Shaping a nanobody against a LuxR-type helix-turn-helix domain

The starting design is a nanobody that rests its CDR1 and CDR3 loops on a largely helical target, an HTH luxR-type domain-containing protein from Bacteroidota.

Target: MKKDTKWENITERELEVLDLLSRGYNSKAIAEQLFISPNTVEFHRRQLLKKTESRNIAELIGNAYRQGIL

Starting nanobody: QVQLVESGGGLVQAGDSLRLSCAASGRVFHLYSMGWFRQALGKEREFVAVINGNGGETYYTDSVKGRFTISRDNAKNTVYLQMNSLKPEDTAVYYCARMMPFGPDLEDILKAAQYWGQGTQVTVSS

Structure prediction before any mutation:
Amino acid sequence: MKKDTKWENITERELEVLDLLSRGYNSKAIAEQLFISPNTVEFHRRQLLKKTESRNIAELIGNAYRQGIL
Amino acid sequence: QVQLVESGGGLVQAGDSLRLSCAASGRVFHLYSMGWFRQALGKEREFVAVINGNGGETYYTDSVKGRFTISRDNAKNTVYLQMNSLKPEDTAVYYCARMMPFGPDLEDILKAAQYWGQGTQVTVSS
Repeated sequence: MKKDTKWENITERELEVLDLLSRGYNSKAIAEQLFISPNTVEFHRRQLLKKTESRNIAELIGNAYRQGIL
Repeated sequence: QVQLVESGGGLVQAGDSLRLSCAASGRVFHLYSMGWFRQALGKEREFVAVINGNGGETYYTDSVKGRFTISRDNAKNTVYLQMNSLKPEDTAVYYCARMMPFGPDLEDILKAAQYWGQGTQVTVSS
């Protein structure tokens, strides 16, 4: 599979959110873990989906595994 | 910010071994590729070794293959370089670097290093 440059634009905060999503955390639990608001977590989730061209969280996590990030 | 601290350098004789360590900060250390680079006096910084986040993929410059081993301990946020059969031409300042989360093309590996440590001197006498 060729390398996908879309993932080069993922921020460290977005990677932290992705990691917690992959562990089954919901937005409220992520917000508590990262000491940010749930609205901020939702923003990061939307950015992850947009930047990776993923339709939903399940596809996002699957794409992350295919890229070797997770 | 990101902190990278190398240790383990020193003065040794040809044929000796050294192990370098790099302590890194960050919640998602385990997702980042990590690299070792070196710079000899009067020369450009060059790639030595890189390891991906989970440790399953490693790559080495040709001159160190079979002698150097990169490894990592994600529980300790640490990456290592085991250097065996050291030669005088291995003399350099060795730098730890945090790379992009997925590995870059090896041809552009210097471009993929985002953060650098301060370096640790390795000197190999004949």

Numbering is sequential along each chain, without an antibody scheme. All structures, and the effects of all replacements, are computed rather than measured.

The binder's Val28, Leu31, Tyr32 and Pro101 gather around target Leu15. Nearby, binder His30 hydrogen-bonds to target Asp19, Arg98 forms a salt bridge with target Glu12, and Phe102 lies against target Trp7, Glu8 and Ile69. Each mutant is made from, and compared with, the best design so far, called the incumbent.

Leu31→Tyr, in CDR1, is predicted to be harmful. Leucine rests on target Leu15, whereas the tyrosine mutant has no reliable placement. A rigid ring may fit this spot poorly.

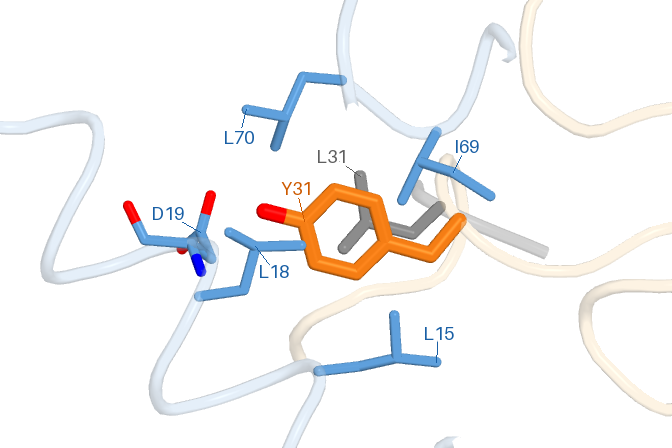
Leu31→Tyr near target Leu15, Asp19 and Leu70, with the old side chain gray, the new one orange and target residues blue. These views use one predicted model apiece and draw its polar contacts as dashes; only those that persist from model to model count as bonds in the text.

Val28→Pro, also in CDR1, is disfavored by the calculation. Valine packs against target Leu15 and Glu16, and with proline the binding mode becomes uncertain. Proline restricts the backbone and may distort the loop.

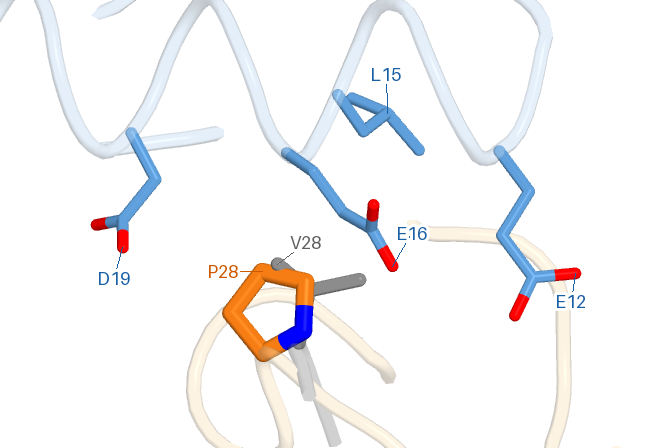
Val28→Pro near target Glu12, Leu15, Glu16 and Asp19.

The CDR3 mutant Pro101→Leu with Lys111→Arg is predicted to bind more tightly and becomes the incumbent. Leu101 keeps proline's contact with target Leu15 and adds a backbone hydrogen bond to target Lys3, while binder Tyr32 gains a hydrogen bond to target Glu12. Position 111 makes no lasting contact either way, so leucine is the likelier contributor, though it is not tested alone.

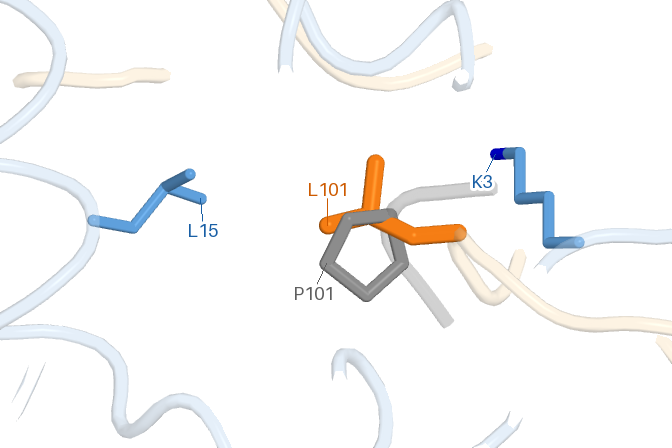
Pro101→Leu with target Lys3 and Leu15.

Combining Tyr32→Trp with Leu101→Pro has a strongly negative predicted effect. Both old residues touch target Leu15 and make hydrogen bonds, and no dependable complex emerges without them. Since the starting design accommodates Pro101, the bulkier tryptophan may add to the damage.

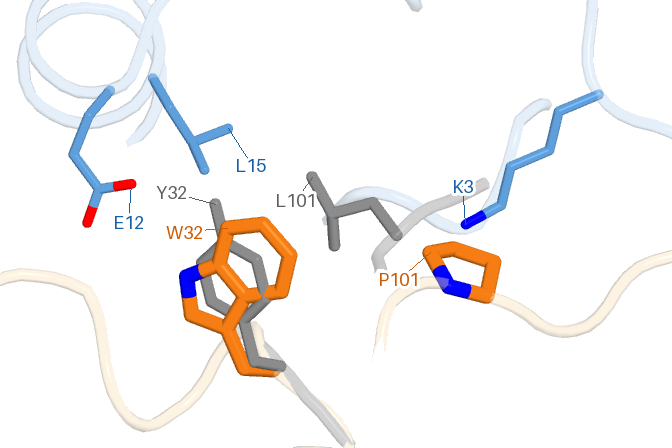
Tyr32→Trp and Leu101→Pro laid onto the earlier pose, near target Lys3, Glu12 and Leu15.

Val28→His, Leu31→Tyr and Leu101→Gln together are expected to give a much weaker binder. Three aliphatic side chains around target Leu15 become more polar, and the model finds no convincing pose. Tyr31 is already unfavorable alone, so the others' shares are unclear.

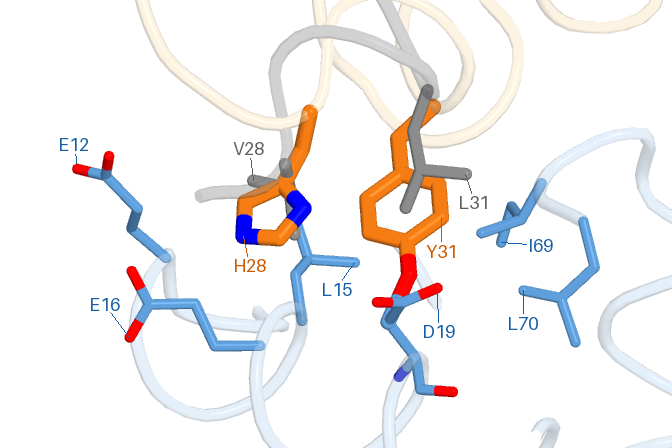
Val28→His and Leu31→Tyr near target Leu15, Glu16, Asp19 and Leu70.

The mutant with Arg27→Lys, Val28→Arg and Phe102→Glu is strongly disfavored by the calculation. Its placement is unresolved, whereas the incumbent's Arg27 lies on target Glu16 and Leu34 and hydrogen-bonds to the backbone of target Gln33. Charges at 28 and 102 may be poor substitutes for nonpolar packing, particularly a glutamate beside target Glu8.

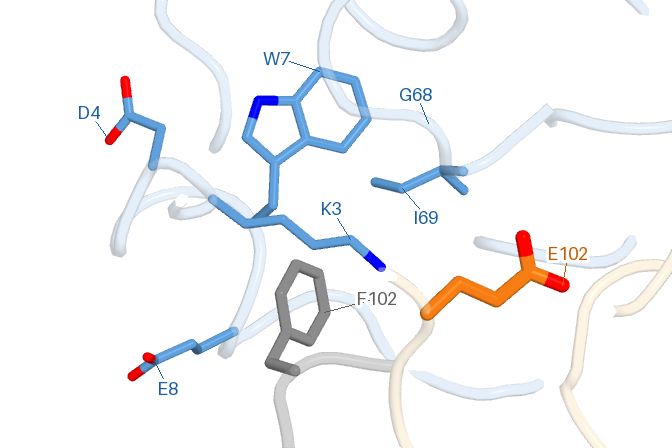
Phe102→Glu laid onto the earlier pose, near target Lys3, Trp7, Glu8 and Ile69.

Arg27→Thr with Leu31→His is predicted to be very harmful, and yields no trustworthy pose. Threonine lacks arginine's reach toward target Glu16 and Leu34, and histidine puts a polar ring where leucine meets target Leu15 and Leu70. Either could be responsible.

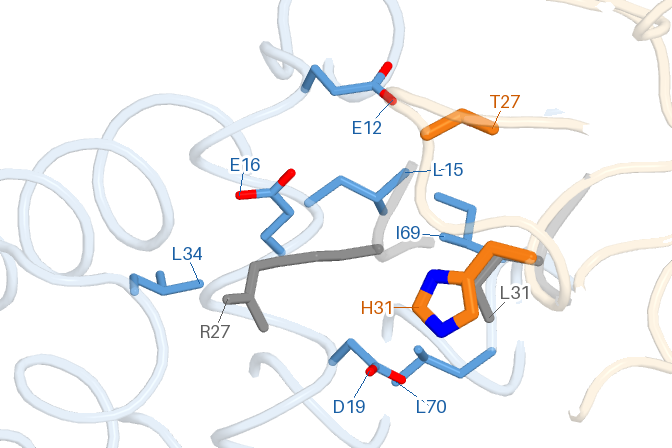
Arg27→Thr and Leu31→His laid onto the earlier pose, near target Leu15, Glu16, Leu34 and Leu70.

With Met100→Leu, Gly103→Tyr and Asp108→Glu in CDR3, the nanobody is predicted to bind much more tightly, and all three are carried forward. None of the old residues holds a steady contact. Now Leu100 packs against target Ile10, Leu15 and Ile69, and Tyr103 lies on target Lys3 and hydrogen-bonds to target Glu8; Glu108 stays uninvolved.

The pose shifts as well. Binder Val28 and Leu31 reach target Asp19, Arg111 pairs with target Glu8, and Leu101 takes over target Trp7 and Ile69 from Phe102, while Tyr32 loses its hydrogen bond. Better coverage of the hydrophobic patch and new polar anchors plausibly share the credit.

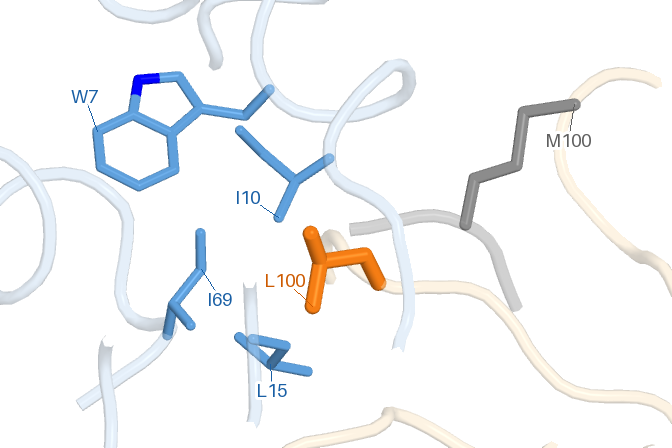
Met100→Leu with target Trp7, Ile10, Leu15 and Ile69, the old binder laid onto the new pose.

For Leu106→Asp, Leu110→Arg and Arg111→Glu, the predicted effect is strongly negative. Neither leucine has a steady target contact, but Arg111 loses its salt bridge to target Glu8, which glutamate would repel. The pose moves and CDR1 gives up contacts with target Glu12 and Asp19. Charging the leucine positions may also unsettle CDR3.

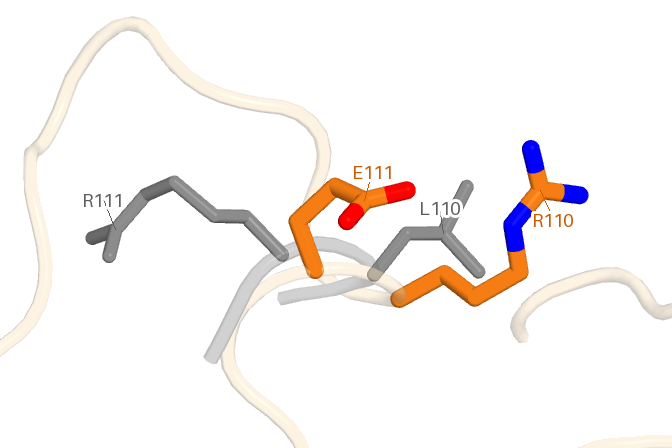
Leu110→Arg and Arg111→Glu, the old binder laid onto the new pose, with no target residue close enough to draw.

Leu101→Ile is expected to make a weaker binder. Isoleucine retains target Trp7 and Ile69 and even adds target Lys3, so the contacts do not explain the result. Branching nearer the backbone may suit the loop less well.

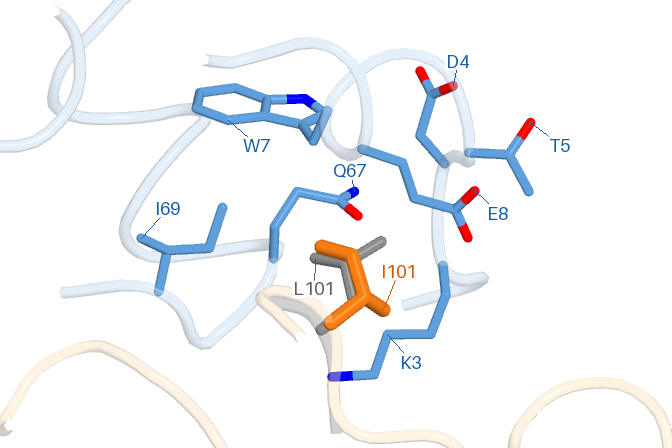
Leu101→Ile near target Lys3, Trp7 and Ile69.

Pro104→Thr is predicted to be helpful, and this mutant becomes the incumbent. Neither residue engages the target steadily here, and binder Leu100 actually loses target Ile10. The contacts offer no reason for the gain; perhaps CDR3 benefits from a freer backbone.

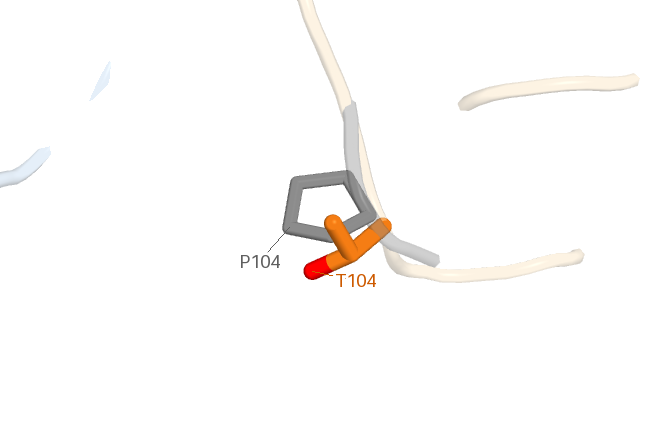
Pro104→Thr, with no target residue close enough to draw.

Gly26→Asp, Tyr32→Arg and Leu100→Trp jointly are expected to weaken binding greatly, and the pose is left in doubt. Aspartate brings negative charge where glycine grazes target Glu12, arginine removes a ring from target Leu15, and tryptophan may crowd leucine's place among target Trp7, Leu15 and Ile69.

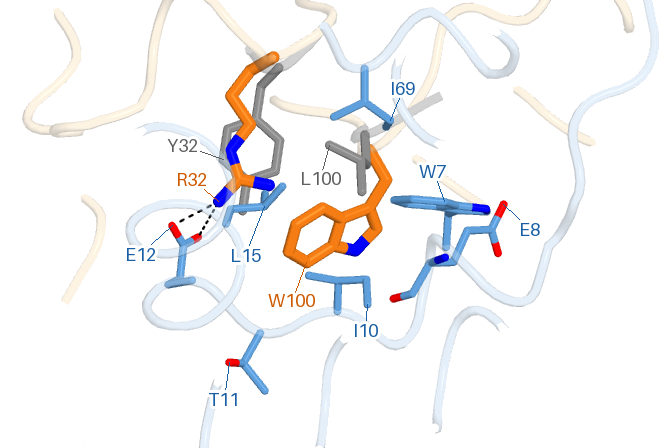
Tyr32→Arg and Leu100→Trp near target Trp7, Glu12, Leu15 and Ile69.

Asn54→Ser and Gly56→Ser in CDR2, with Ala112→Gly in CDR3, are predicted to be harmless but no improvement, so the incumbent stays. The CDR2 positions make no regular target contact, and residue 112 only brushes target Glu8 in either form, which probably explains the tolerance.

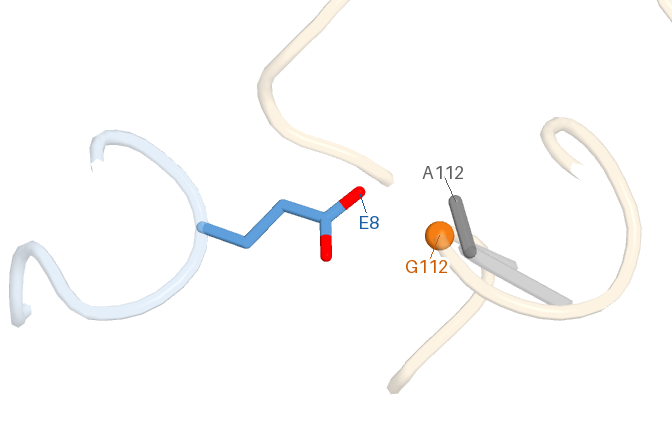
Ala112→Gly beside target Glu8.

Tyr103→Thr is predicted to bind far more weakly. Threonine scarcely reaches target Lys3 and loses the hydrogen bond to target Glu8. This single replacement supports a major role for tyrosine, whose ring apparently both covers the lysine and carries a hydroxyl out to the glutamate.

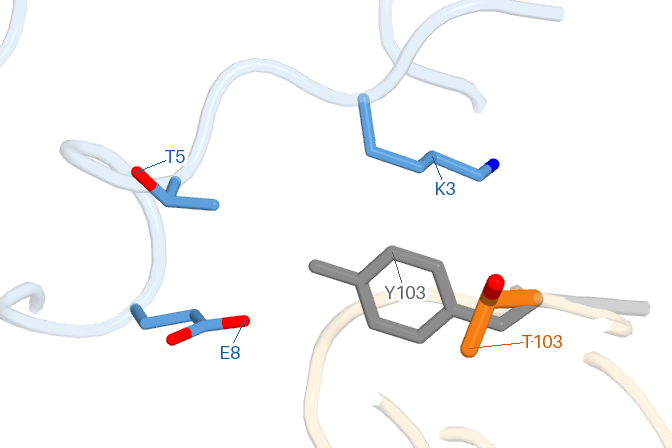
Tyr103→Thr near target Lys3, Thr5 and Glu8.

The calculation strongly disfavors Val28→Met with Tyr103→Arg. In a shifted pose, methionine touches target Glu16 and Leu20 but abandons valine's contacts with target Glu12, Leu15 and Asp19. Arginine lies against target Glu8 without tyrosine's hydrogen bond or its packing on target Lys3. Opposite charge alone does not seem to rescue this combination.

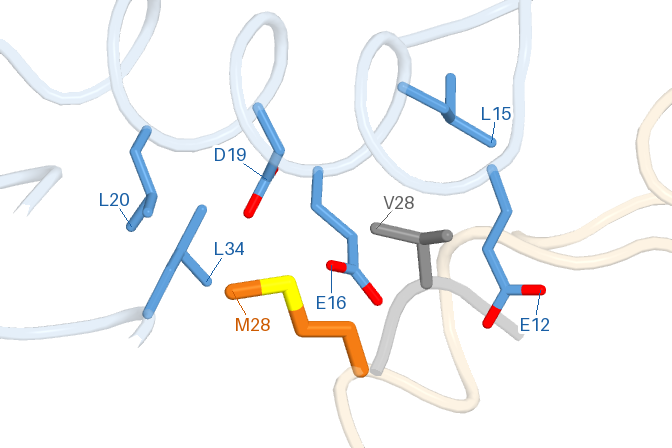
Val28→Met near target Leu15, Glu16, Asp19 and Leu20.

Leu101→Lys with Phe102→Ile has a large negative predicted effect. Lysine hydrogen-bonds to target Gln67 but surrenders the packing on target Trp7 and Ile69, probably a poor exchange. Isoleucine loses only phenylalanine's faint touch on target Lys3, though binder Tyr103 also slips off that residue.

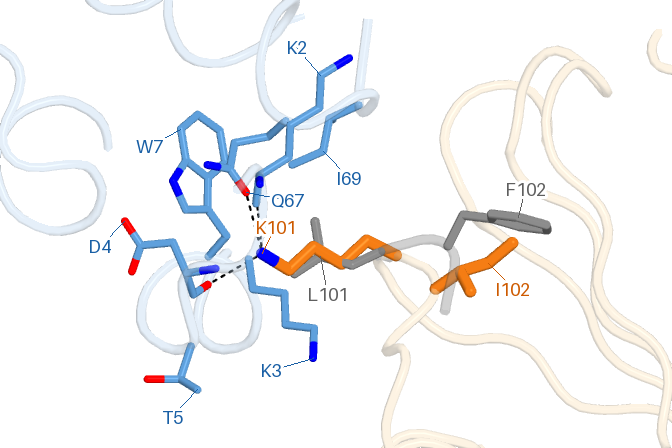
Leu101→Lys and Phe102→Ile near target Lys3, Trp7, Gln67 and Ile69.

Val28→Ile, Tyr32→Arg and Arg111→Val together are predicted to be very harmful, leaving no credible binding mode. Two residues that pack on target Leu15 are altered, and valine cannot form the salt bridge to target Glu8. The modest change at 28 cannot be judged separately.

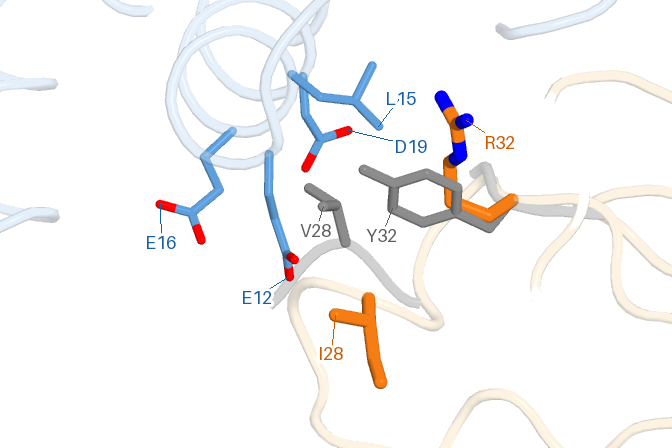
Val28→Ile and Tyr32→Arg laid onto the earlier pose, near target Glu12, Leu15, Glu16 and Asp19.

Leu31→Phe is expected to be a much weaker binder. The ring keeps leucine's contacts with target Leu15, Asp19 and Leu70 and adds target Ile69, but binder Val28 loses target Asp19. Since tyrosine is also disfavored here, ring shape or bulk is a likelier problem than polarity.

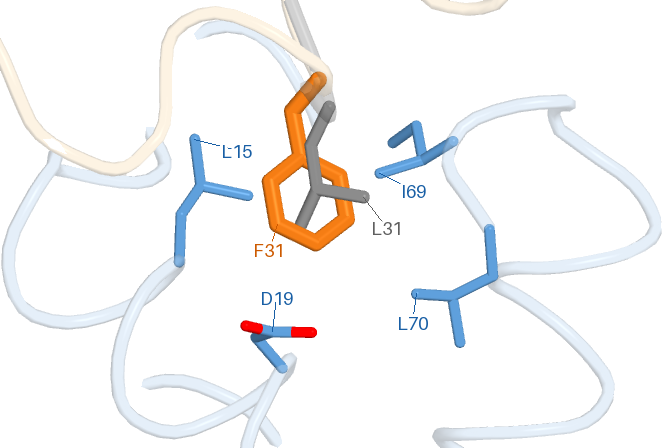
Leu31→Phe near target Leu15, Asp19, Ile69 and Leu70.

The best design overall carries Met100→Leu, Pro101→Leu, Gly103→Tyr, Pro104→Thr, Asp108→Glu and Lys111→Arg, all in CDR3. It is predicted to bind much more tightly than the start, with a confidently modelled interface.

Final nanobody: QVQLVESGGGLVQAGDSLRLSCAASGRVFHLYSMGWFRQALGKEREFVAVINGNGGETYYTDSVKGRFTISRDNAKNTVYLQMNSLKPEDTAVYYCARMLLFYTDLEEILRAAQYWGQGTQVTVSS

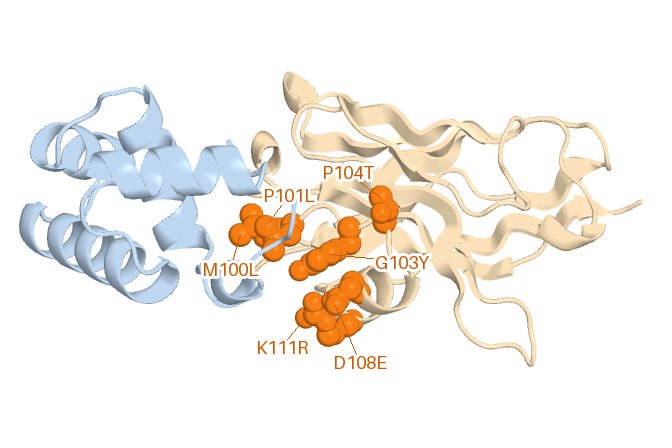
The final complex, with the target pale blue, the binder pale orange and side chains that differ from the start as orange spheres.

The predictions favor a binder that covers the target's hydrophobic patch of Trp7, Leu15, Ile69 and Leu70 with closely fitting, mostly aliphatic side chains: Val28, Leu31, Leu100 and Leu101, alongside Tyr32. Around that patch they favor partners for the target's acidic residues. Binder Arg98 pairs with target Glu12, His30 with target Asp19, and both Arg111 and Tyr103 with target Glu8, while Arg27 lies along target Glu16. Of these partners, only Tyr103 is tested alone, and Arg98 and His30 are never varied.

The calculations argue against rings at binder position 31, proline at 28, isoleucine at 101 and a short side chain such as threonine at 103, while preferring threonine to proline at 104. Less directly, because the replacements come in groups, they discourage putting charges on the hydrophobic patch or removing the arginine that faces target Glu8. Extra contacts alone do not make a predicted improvement; side-chain shape appears to matter as much as chemical class.